# An antibody Fv against the β-sheet face of a nucleoside phosphorylase

The surface covered by this antibody was a stretch of β-strands and flanking loops on the pyrimidine/purine nucleoside phosphorylase of Geotalea uraniireducens. Aromatic and sulfur-containing side chains clustered in the sheet, with polar and charged groups around them. Every structure here was computed, and the binding outcomes came from those models rather than from measurement.

Target: MSEFKNVTIIREANVYFNGGVTSRTIIFDSGCKKTLGVMMPGDYEFNTGSAELMEILSGDLDVLLPGADSWQTIKGGESFDVPANAAFKLKVKSLTDYCCSFLD

Starting Fv: VH: QVQLQQSGPRLVRPSQTLSLTCAISGDSVSNQFFEWSWIRQSPSRGLEWLGRTDNNVLRKNDYAVSVKSRITVNPDTSRNQFTLQLNSVTPEDTALYYCARAPRSPFMSGVNPPDYWGQGTLVTVSS VL: QSALTQPASVSGSPGQSITISCTGTSSDDGKLLLVNWYQQHPDKAPKVLLYEVSKRPSGVSSRFSGSKSGNTASLTISGLQAEDQADYHCSSLGSNRQLVFGGGTKLTVL

Folding the sequences together gives this model.
Amino acid sequence: MSEFKNVTIIREANVYFNGGVTSRTIIFDSGCKKTLGVMMPGDYEFNTGSAELMEILSGDLDVLLPGADSWQTIKGGESFDVPANAAFKLKVKSLTDYCCSFLD
Amino acid sequence: QVQLQQSGPRLVRPSQTLSLTCAISGDSVSNQFFEWSWIRQSPSRGLEWLGRTDNNVLRKNDYAVSVKSRITVNPDTSRNQFTLQLNSVTPEDTALYYCARAPRSPFMSGVNPPDYWGQGTLVTVSS
Amino acid sequence: QSALTQPASVSGSPGQSITISCTGTSSDDGKLLLVNWYQQHPDKAPKVLLYEVSKRPSGVSSRFSGSKSGNTASLTISGLQAEDQADYHCSSLGSNRQLVFGGGTKLTVL
């Protein structure tokens, strides 16, 4: 899906790692939210509350999911899930454009 | 396990400054994935969010409009705590004060509900 | 005086379903965005019951459900139990990223 219609956008940015990872929050009429953002090349570690679907719109990264023995390469047009209440790591190899959705 | 331990006076005179401290264990006040807030509760106004501090290089603090001219929330990294200062208090500031942590889940803003709360401090403002 | 309106009290009998409403105003500051529900027992801090209108944190009973239609959100408690007797609060995202609460609802289980 290349567009979101009839949404509320929180104007202030979300900023992590001193600008290495940024996003804006999108709120739908249903009351759920997603984030649209950009990641600079770098190594990052994150924790989840809710389970997440990470859609990589453009970019190239490796992800180490909870309990995984090895890194997985994810490129533009691909996605990955992260379980709730978990930690995961990213090696972002190129400027990455993403959409994060929060699963229940 | 995360724990928020509050301390501060229970009686404050009108026109003085109310100061409360929230000590954090099991996490860091500088953790970029969390926000640290003060919320109070009174019979007349119910729950009332007062303000927050987080580790956002673009924004330091946000305060409720109702108290913005009188409030300061400060992180203290060396002691792993954060404080509330509310100046020029009146009897209307009498309330049960809570500190709270709210997650900033990966790639989300800080609009998530609080996940840990302090034990609460009942502050009475009277002469 | 809060931007979000809740009934002051609601009552029900064990086994019944009850609904608590949370209504915003017509202003932008009173529009319901990212509605949360909290349960608060006497002398305890509030506990998150639902977030993002209808999502349930781990450990919260499926007897609690939420919905939103227009500018009114609803918390429904099915199979009412004595332990559900508590205060219930709603919140929404307000302007300037503030958390705005409703006035609270006392639920009595008869």

Numbering is sequential along each chain. Binder residues are marked heavy or light, and unmarked residues belong to the target. At the start, heavy CDR-H3 placed its Phe107 in the aromatic cluster, heavy CDR-H1 lay over Tyr16 and Phe17, and the light chain covered Ile10, Ile27 and Lys33. Each round was compared with the baseline, the best design up to that point.

## Round 1: light Lys31Arg

Given light Lys31Arg, the variant was expected to equal the baseline in binding. This CDR-L1 lysine had no steady partner, whereas arginine hydrogen-bonded to Thr8. A peripheral bond competing with water may have been worth little.

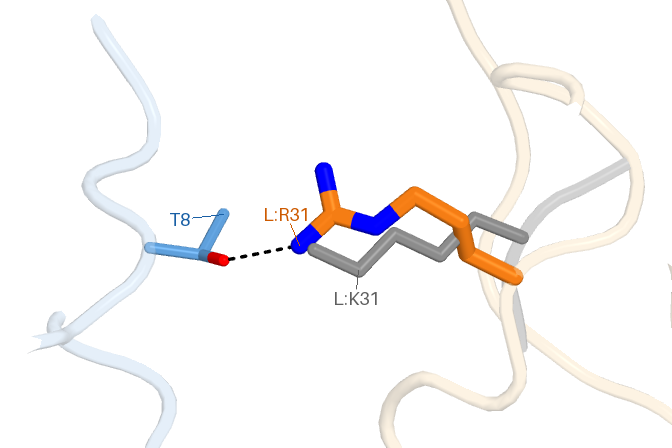
Light Lys31Arg beside Thr8, with the old side chain gray, the new one orange and target residues blue. These views use one predicted model apiece and draw its polar contacts as dashes; the discussion ignores those that don't recur across predictions.

## Round 2: heavy Arg59Asn

Carrying heavy Arg59Asn, the binder formed a weaker predicted interaction than the baseline. The CDR-H2 arginine had rested against Glu12 and hydrogen-bonded to the Ala13 backbone. Asparagine, probably too short, kept neither contact.

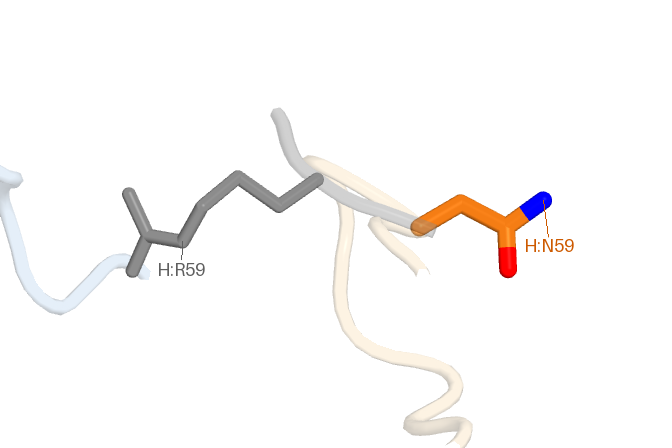
Heavy Arg59Asn, with the old binder laid onto the new pose and no target residue near enough to draw.

## Round 3: heavy Leu58Ile

The heavy Leu58Ile variant brought no predicted gain or loss. Both isomers lay against Val15, suggesting that this CDR-H2 contact was indifferent to where the side chain branched.

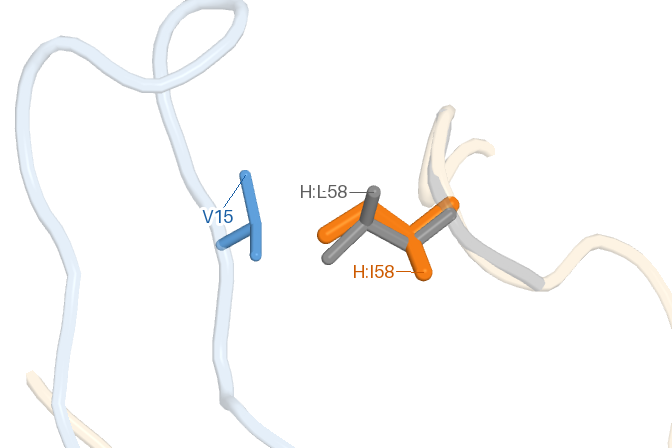
Heavy Leu58Ile beside Val15.

## Round 4: heavy Met108Ser and light Arg97Tyr

With heavy Met108Ser and light Arg97Tyr, binding was expected to fall slightly short of the baseline. In CDR-H3, serine kept the backbone bond to Tyr16 and contact with Phe102 but lost Lys33. In CDR-L3, tyrosine kept Ile10 but lost Glu12. Neither replacement could be blamed alone.

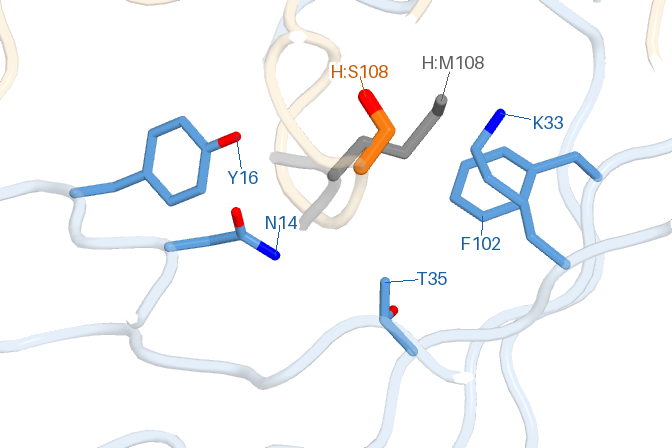
Heavy Met108Ser with Tyr16, Lys33 and Phe102.

## Round 5: heavy Arg59Leu

With heavy Arg59Leu, the modelled interaction was weaker than the baseline's. Leucine only grazed Glu12 and Ala13, and its side chain could not donate a hydrogen bond. Taken with the asparagine result, this suggested a need for both reach and polarity.

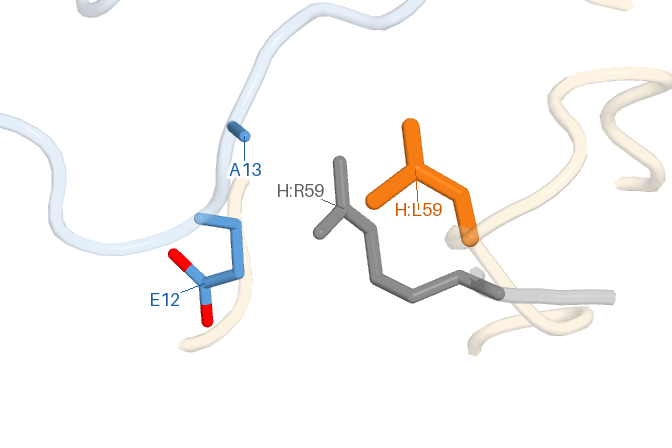
Heavy Arg59Leu beside Glu12 and Ala13.

## Round 6: light Leu33Ser and Val53Glu

Light Leu33Ser with light Val53Glu left predicted binding about level. The CDR-L1 leucine had covered Thr8 and Ile27, and the CDR-L2 valine had met Gly31. Serine merely brushed Ile27, and glutamate skimmed Ser30 and Gly31, so the original packing seemed dispensable.

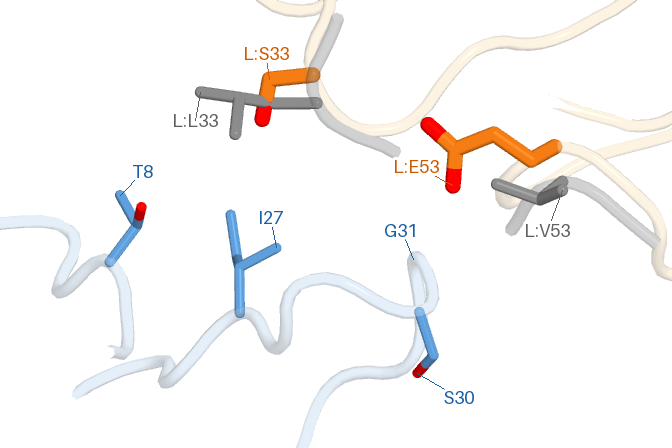
Light Leu33Ser and Val53Glu with Thr8, Ile27, Ser30 and Gly31.

## Round 7: heavy Val57Gly and Val111Phe

Given heavy Val57Gly and Val111Phe, the variant was expected to surpass the baseline, and both were carried forward. Glycine gave up a CDR-H2 contact with Asn18. In CDR-H3, where valine had scarcely reached Lys33, phenylalanine settled against Ile10. The added hydrophobic contact plausibly helped, although neither replacement was tested separately.

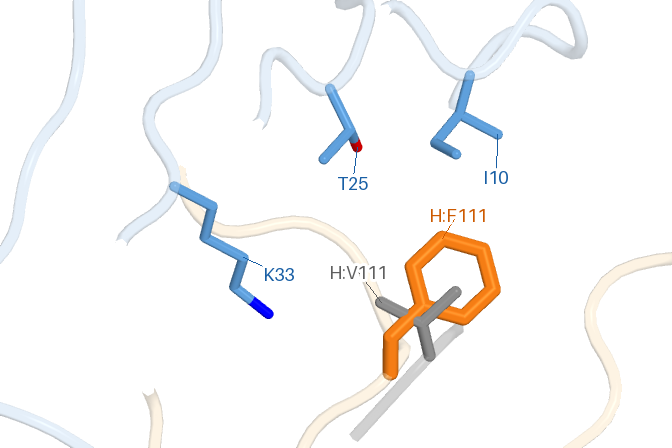
Heavy Val111Phe with Ile10, Thr25 and Lys33.

## Round 8: heavy Met108Gln

Carrying heavy Met108Gln, the binder formed a predicted interaction that was probably weaker than the new baseline's. Methionine had lain against Glu52, Cys100 and Phe102. Glutamine kept Phe102 and the backbone bond to Lys33, but turned to hydrogen-bond with the Gly49 and Ser50 backbones. Heavy Phe107 also lost its backbone bond to Thr35, which may have mattered more.

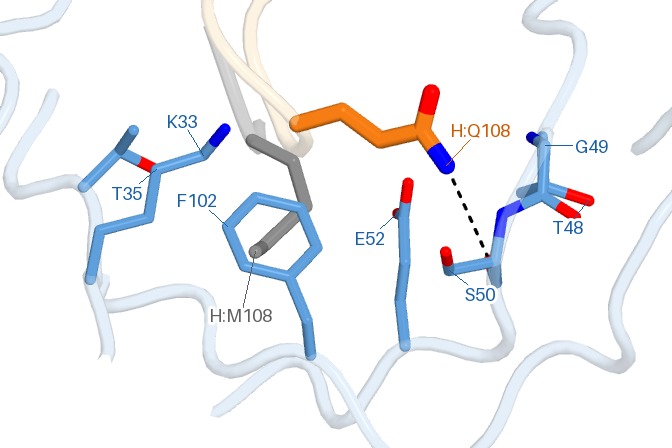
Heavy Met108Gln with Lys33, Gly49, Ser50, Glu52 and Phe102.

## Round 9: heavy Ser109Asn

The heavy Ser109Asn variant was predicted to bind neither better nor worse. Asparagine preserved the CDR-H3 serine's hydrogen bond to Thr25, added one to Asn14 and shifted its packing there. Extra polar contact apparently bought nothing.

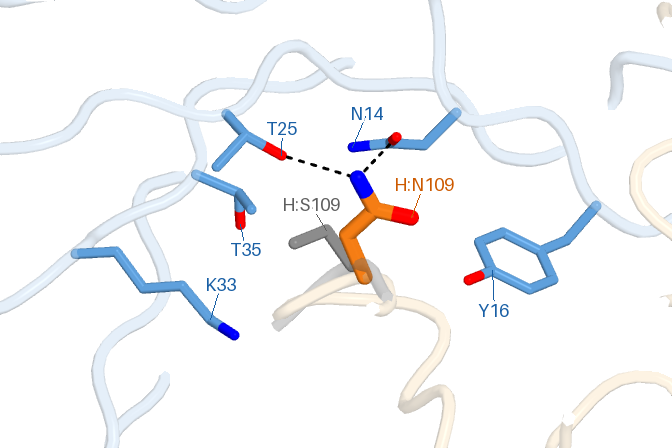
Heavy Ser109Asn with Asn14 and Thr25.

## Round 10: heavy Phe33Leu and Arg104Leu

With heavy Phe33Leu and Arg104Leu, binding was expected to fall far short of the baseline. The CDR-H1 leucine kept Phe17 and Phe46 but exchanged Tyr16 for Glu45. The CDR-H3 leucine still touched Tyr16 but lacked arginine's hydrogen bond to it. Heavy Gln32 also left that ring, so a loosened grip on Tyr16 was a likely joint cause.

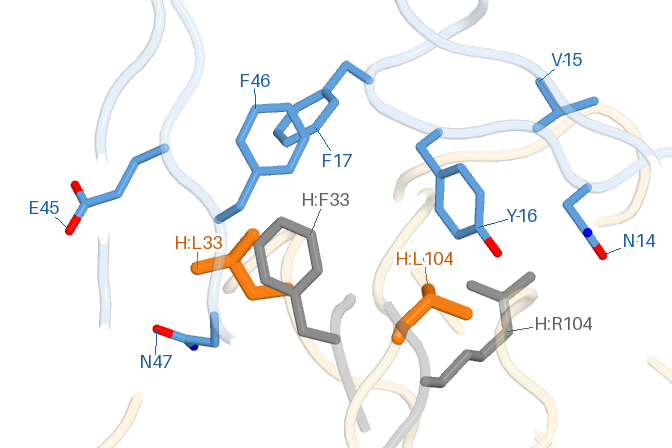
Heavy Phe33Leu and Arg104Leu with Tyr16, Phe17, Glu45 and Phe46.

## Round 11: light Lys55Arg

Carrying light Lys55Arg, the binder formed a stronger predicted interaction and became the baseline. The CDR-L2 lysine had simply leaned on Asp104. Arginine made a salt bridge there, lay against Phe102 and hydrogen-bonded to its backbone. The broad guanidinium group seemed suited to engaging several parts of the target's acidic C-terminal end at once.

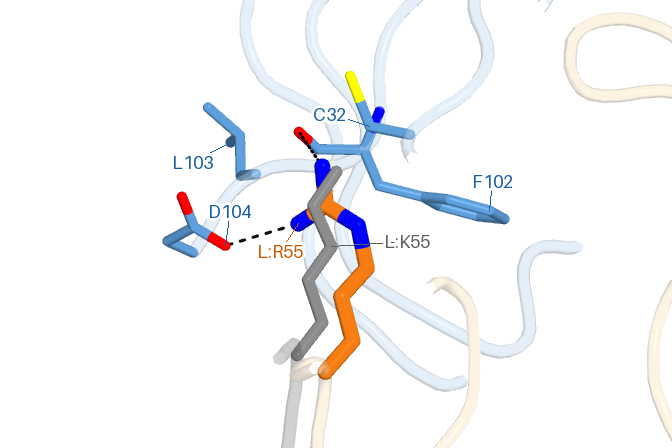
Light Lys55Arg with Phe102, Leu103 and Asp104.

## Round 12: heavy Ser109Gly

The heavy Ser109Gly variant was a keeper, predicted to bind better. Glycine surrendered the Thr25 hydrogen bond and most contact with Asn14, while heavy Pro106 gained packing against Val21 and a backbone bond to Ser23. Removing the side chain may have let CDR-H3 sit more comfortably on the sheet.

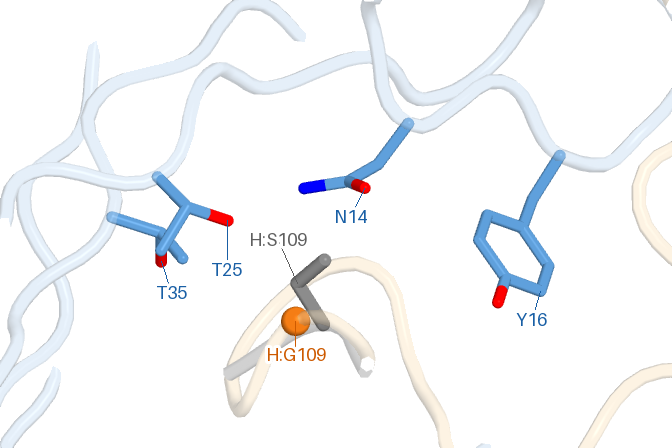
Heavy Ser109Gly with Asn14, Thr25 and Thr35.

## Round 13: heavy Asp54Tyr and light Arg97Tyr

Given heavy Asp54Tyr and light Arg97Tyr, the variant was expected to outdo the baseline, and both were retained. The CDR-H2 aspartate had lacked a steady partner, whereas tyrosine lay against Glu12 and hydrogen-bonded to it. The light tyrosine kept arginine's Glu12 contact, bonded to that backbone and added Ile10. Removing an acid near Glu12 may also have helped. Since light Arg97Tyr had been part of a slight setback in round 4, credit stayed with the pair.

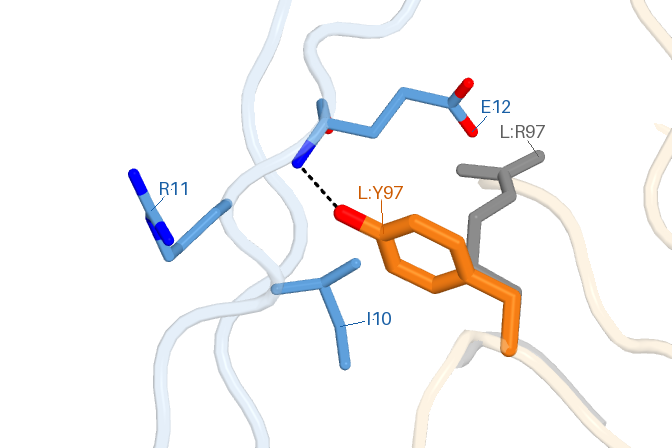
Light Arg97Tyr with Ile10, Arg11 and Glu12.

## Round 14: heavy Ser105Leu

With heavy Ser105Leu, the modelled interaction was slightly weaker than the baseline's. Leucine kept this CDR-H3 position's backbone bond to Tyr16 and reached Thr48. However, heavy Phe33 slipped off Phe46 and heavy Tyr54 lost its packing against Glu12, hinting that the bulk disturbed the wider fit.

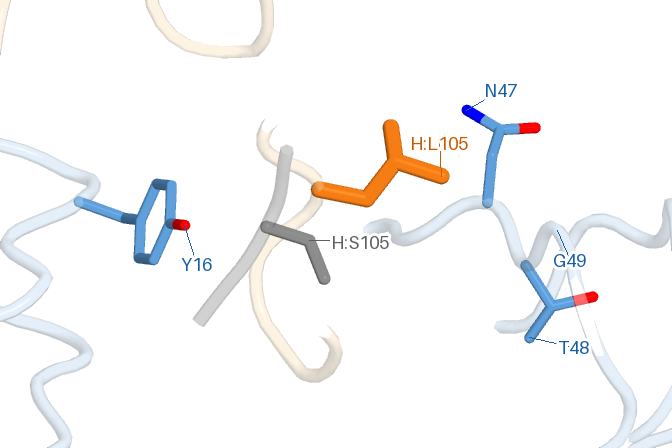
Heavy Ser105Leu with Tyr16 and Thr48.

## Round 15: heavy Arg104Thr

The heavy Arg104Thr variant was dropped, with worse predicted binding. Threonine hydrogen-bonded to Tyr16 as arginine had, so the local contacts did not explain the result. Farther away, heavy Asn56 lost its bond to the Ala13 backbone amid several other shifts.

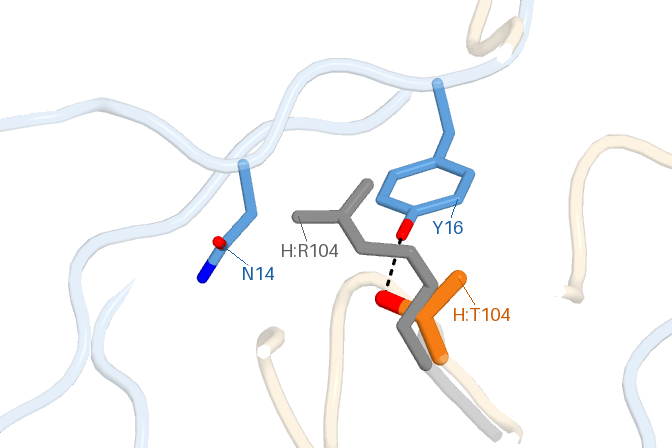
Heavy Arg104Thr with Asn14 and Tyr16.

## Round 16: heavy Phe107Met

Given heavy Phe107Met, the variant was expected to match the baseline, which stayed unchanged. Methionine kept the Thr35 backbone bond and nestled among Phe46, Met54, Tyr98 and Cys100, trading Phe88 for Glu52. The pocket apparently accepted a flexible hydrophobic chain in place of a ring.

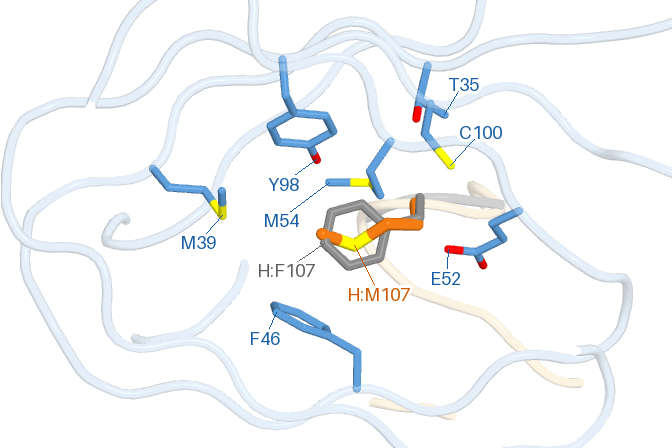
Heavy Phe107Met with Phe46, Glu52, Met54, Tyr98 and Cys100.

## Round 17: heavy Met108Gln

Carrying heavy Met108Gln on this later baseline, the binder formed an interaction of about equal predicted strength. Both residues touched Phe102 and bonded to Lys33 through their backbones. Unlike in round 8, the neighbouring bond to Thr35 survived, perhaps explaining the tolerance.

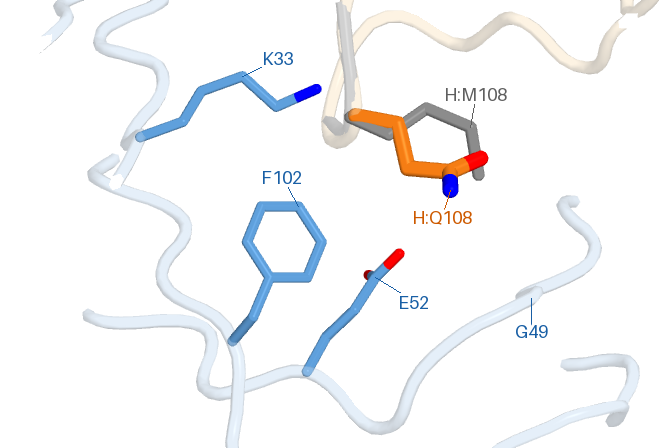
Heavy Met108Gln with Lys33, Gly49, Glu52 and Phe102.

## Round 18: heavy Phe107Ile and light Tyr97Asp

The variant with heavy Phe107Ile and light Tyr97Asp was predicted to bind worse and was set aside. Isoleucine retained phenylalanine's pocket partners, whereas aspartate lost Glu12 and hardly reached Ile10. Lost packing and an acid near Glu12 made the light replacement the likelier cause, though it was not isolated.

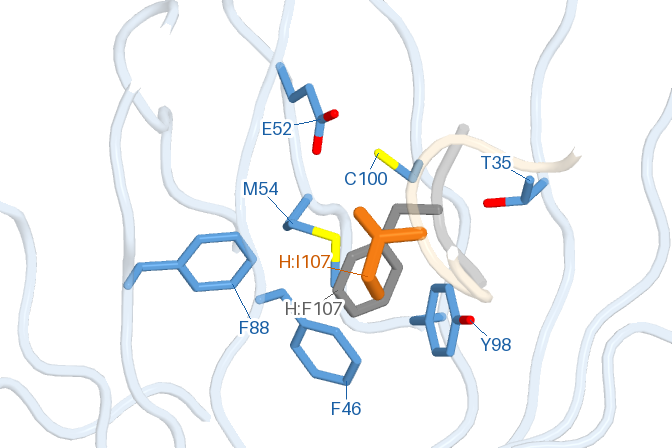
Heavy Phe107Ile with Phe46, Met54, Phe88, Tyr98 and Cys100.

## Round 19: heavy Ser105Gly and Met108Ser

With heavy Ser105Gly and Met108Ser, binding was expected to equal the baseline's. The respective backbone bonds to Tyr16 and Lys33 persisted, and the new serine still touched Phe102. Both positions appeared to work largely through the main chain.

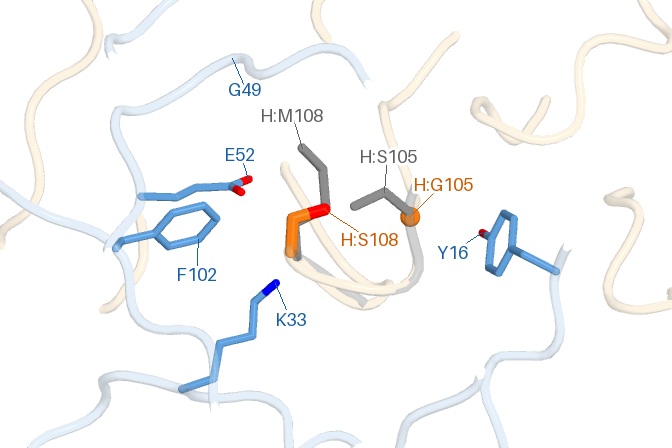
Heavy Ser105Gly and Met108Ser with Tyr16, Lys33 and Phe102.

## The best design

The round 13 variant ranked highest, with a confidently modelled interface and far better predicted binding than the start. It carried heavy Asp54Tyr, Val57Gly, Ser109Gly and Val111Phe, together with light Lys55Arg and Arg97Tyr.

Final Fv: VH: QVQLQQSGPRLVRPSQTLSLTCAISGDSVSNQFFEWSWIRQSPSRGLEWLGRTYNNGLRKNDYAVSVKSRITVNPDTSRNQFTLQLNSVTPEDTALYYCARAPRSPFMGGFNPPDYWGQGTLVTVSS VL: QSALTQPASVSGSPGQSITISCTGTSSDDGKLLLVNWYQQHPDKAPKVLLYEVSRRPSGVSSRFSGSKSGNTASLTISGLQAEDQADYHCSSLGSNYQLVFGGGTKLTVL

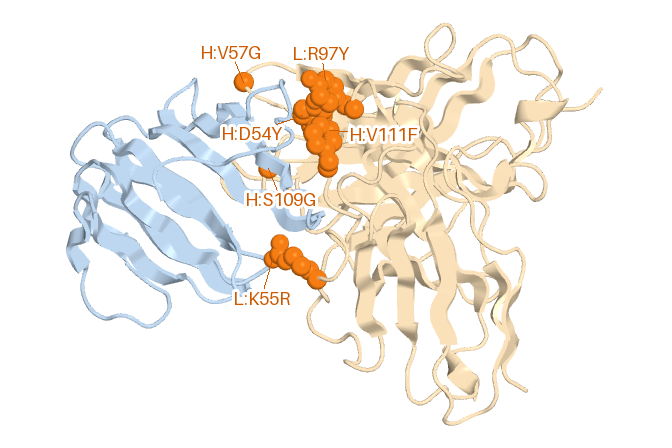
The whole final complex, with the target pale blue, the binder pale orange and side chains differing from the start as orange spheres.

## What this target wants from a binder

The predictions favored a heavy CDR-H3 held to the sheet by backbone hydrogen bonds, with a large hydrophobic residue, phenylalanine or methionine, at heavy 107 and glycine at heavy 109. Around Tyr16, they favored keeping heavy Phe33 and Arg104 together.

At Ile10 and Glu12, the preferred designs offered aromatic rings: heavy Phe111, introduced with heavy Gly57, and the hydrogen-bonding pair of heavy Tyr54 and light Tyr97. At Asp104, arginine was preferred to lysine at light 55.

The models argued against shortening heavy Arg104 or, at least in the starting design, heavy Arg59. They mildly disfavored bulk at heavy 105 and cast suspicion on an acid at light 97. Heavy 108 tolerated polar side chains in the final setting, while extra hydrogen bonds from light 31 or heavy 109 brought no predicted benefit.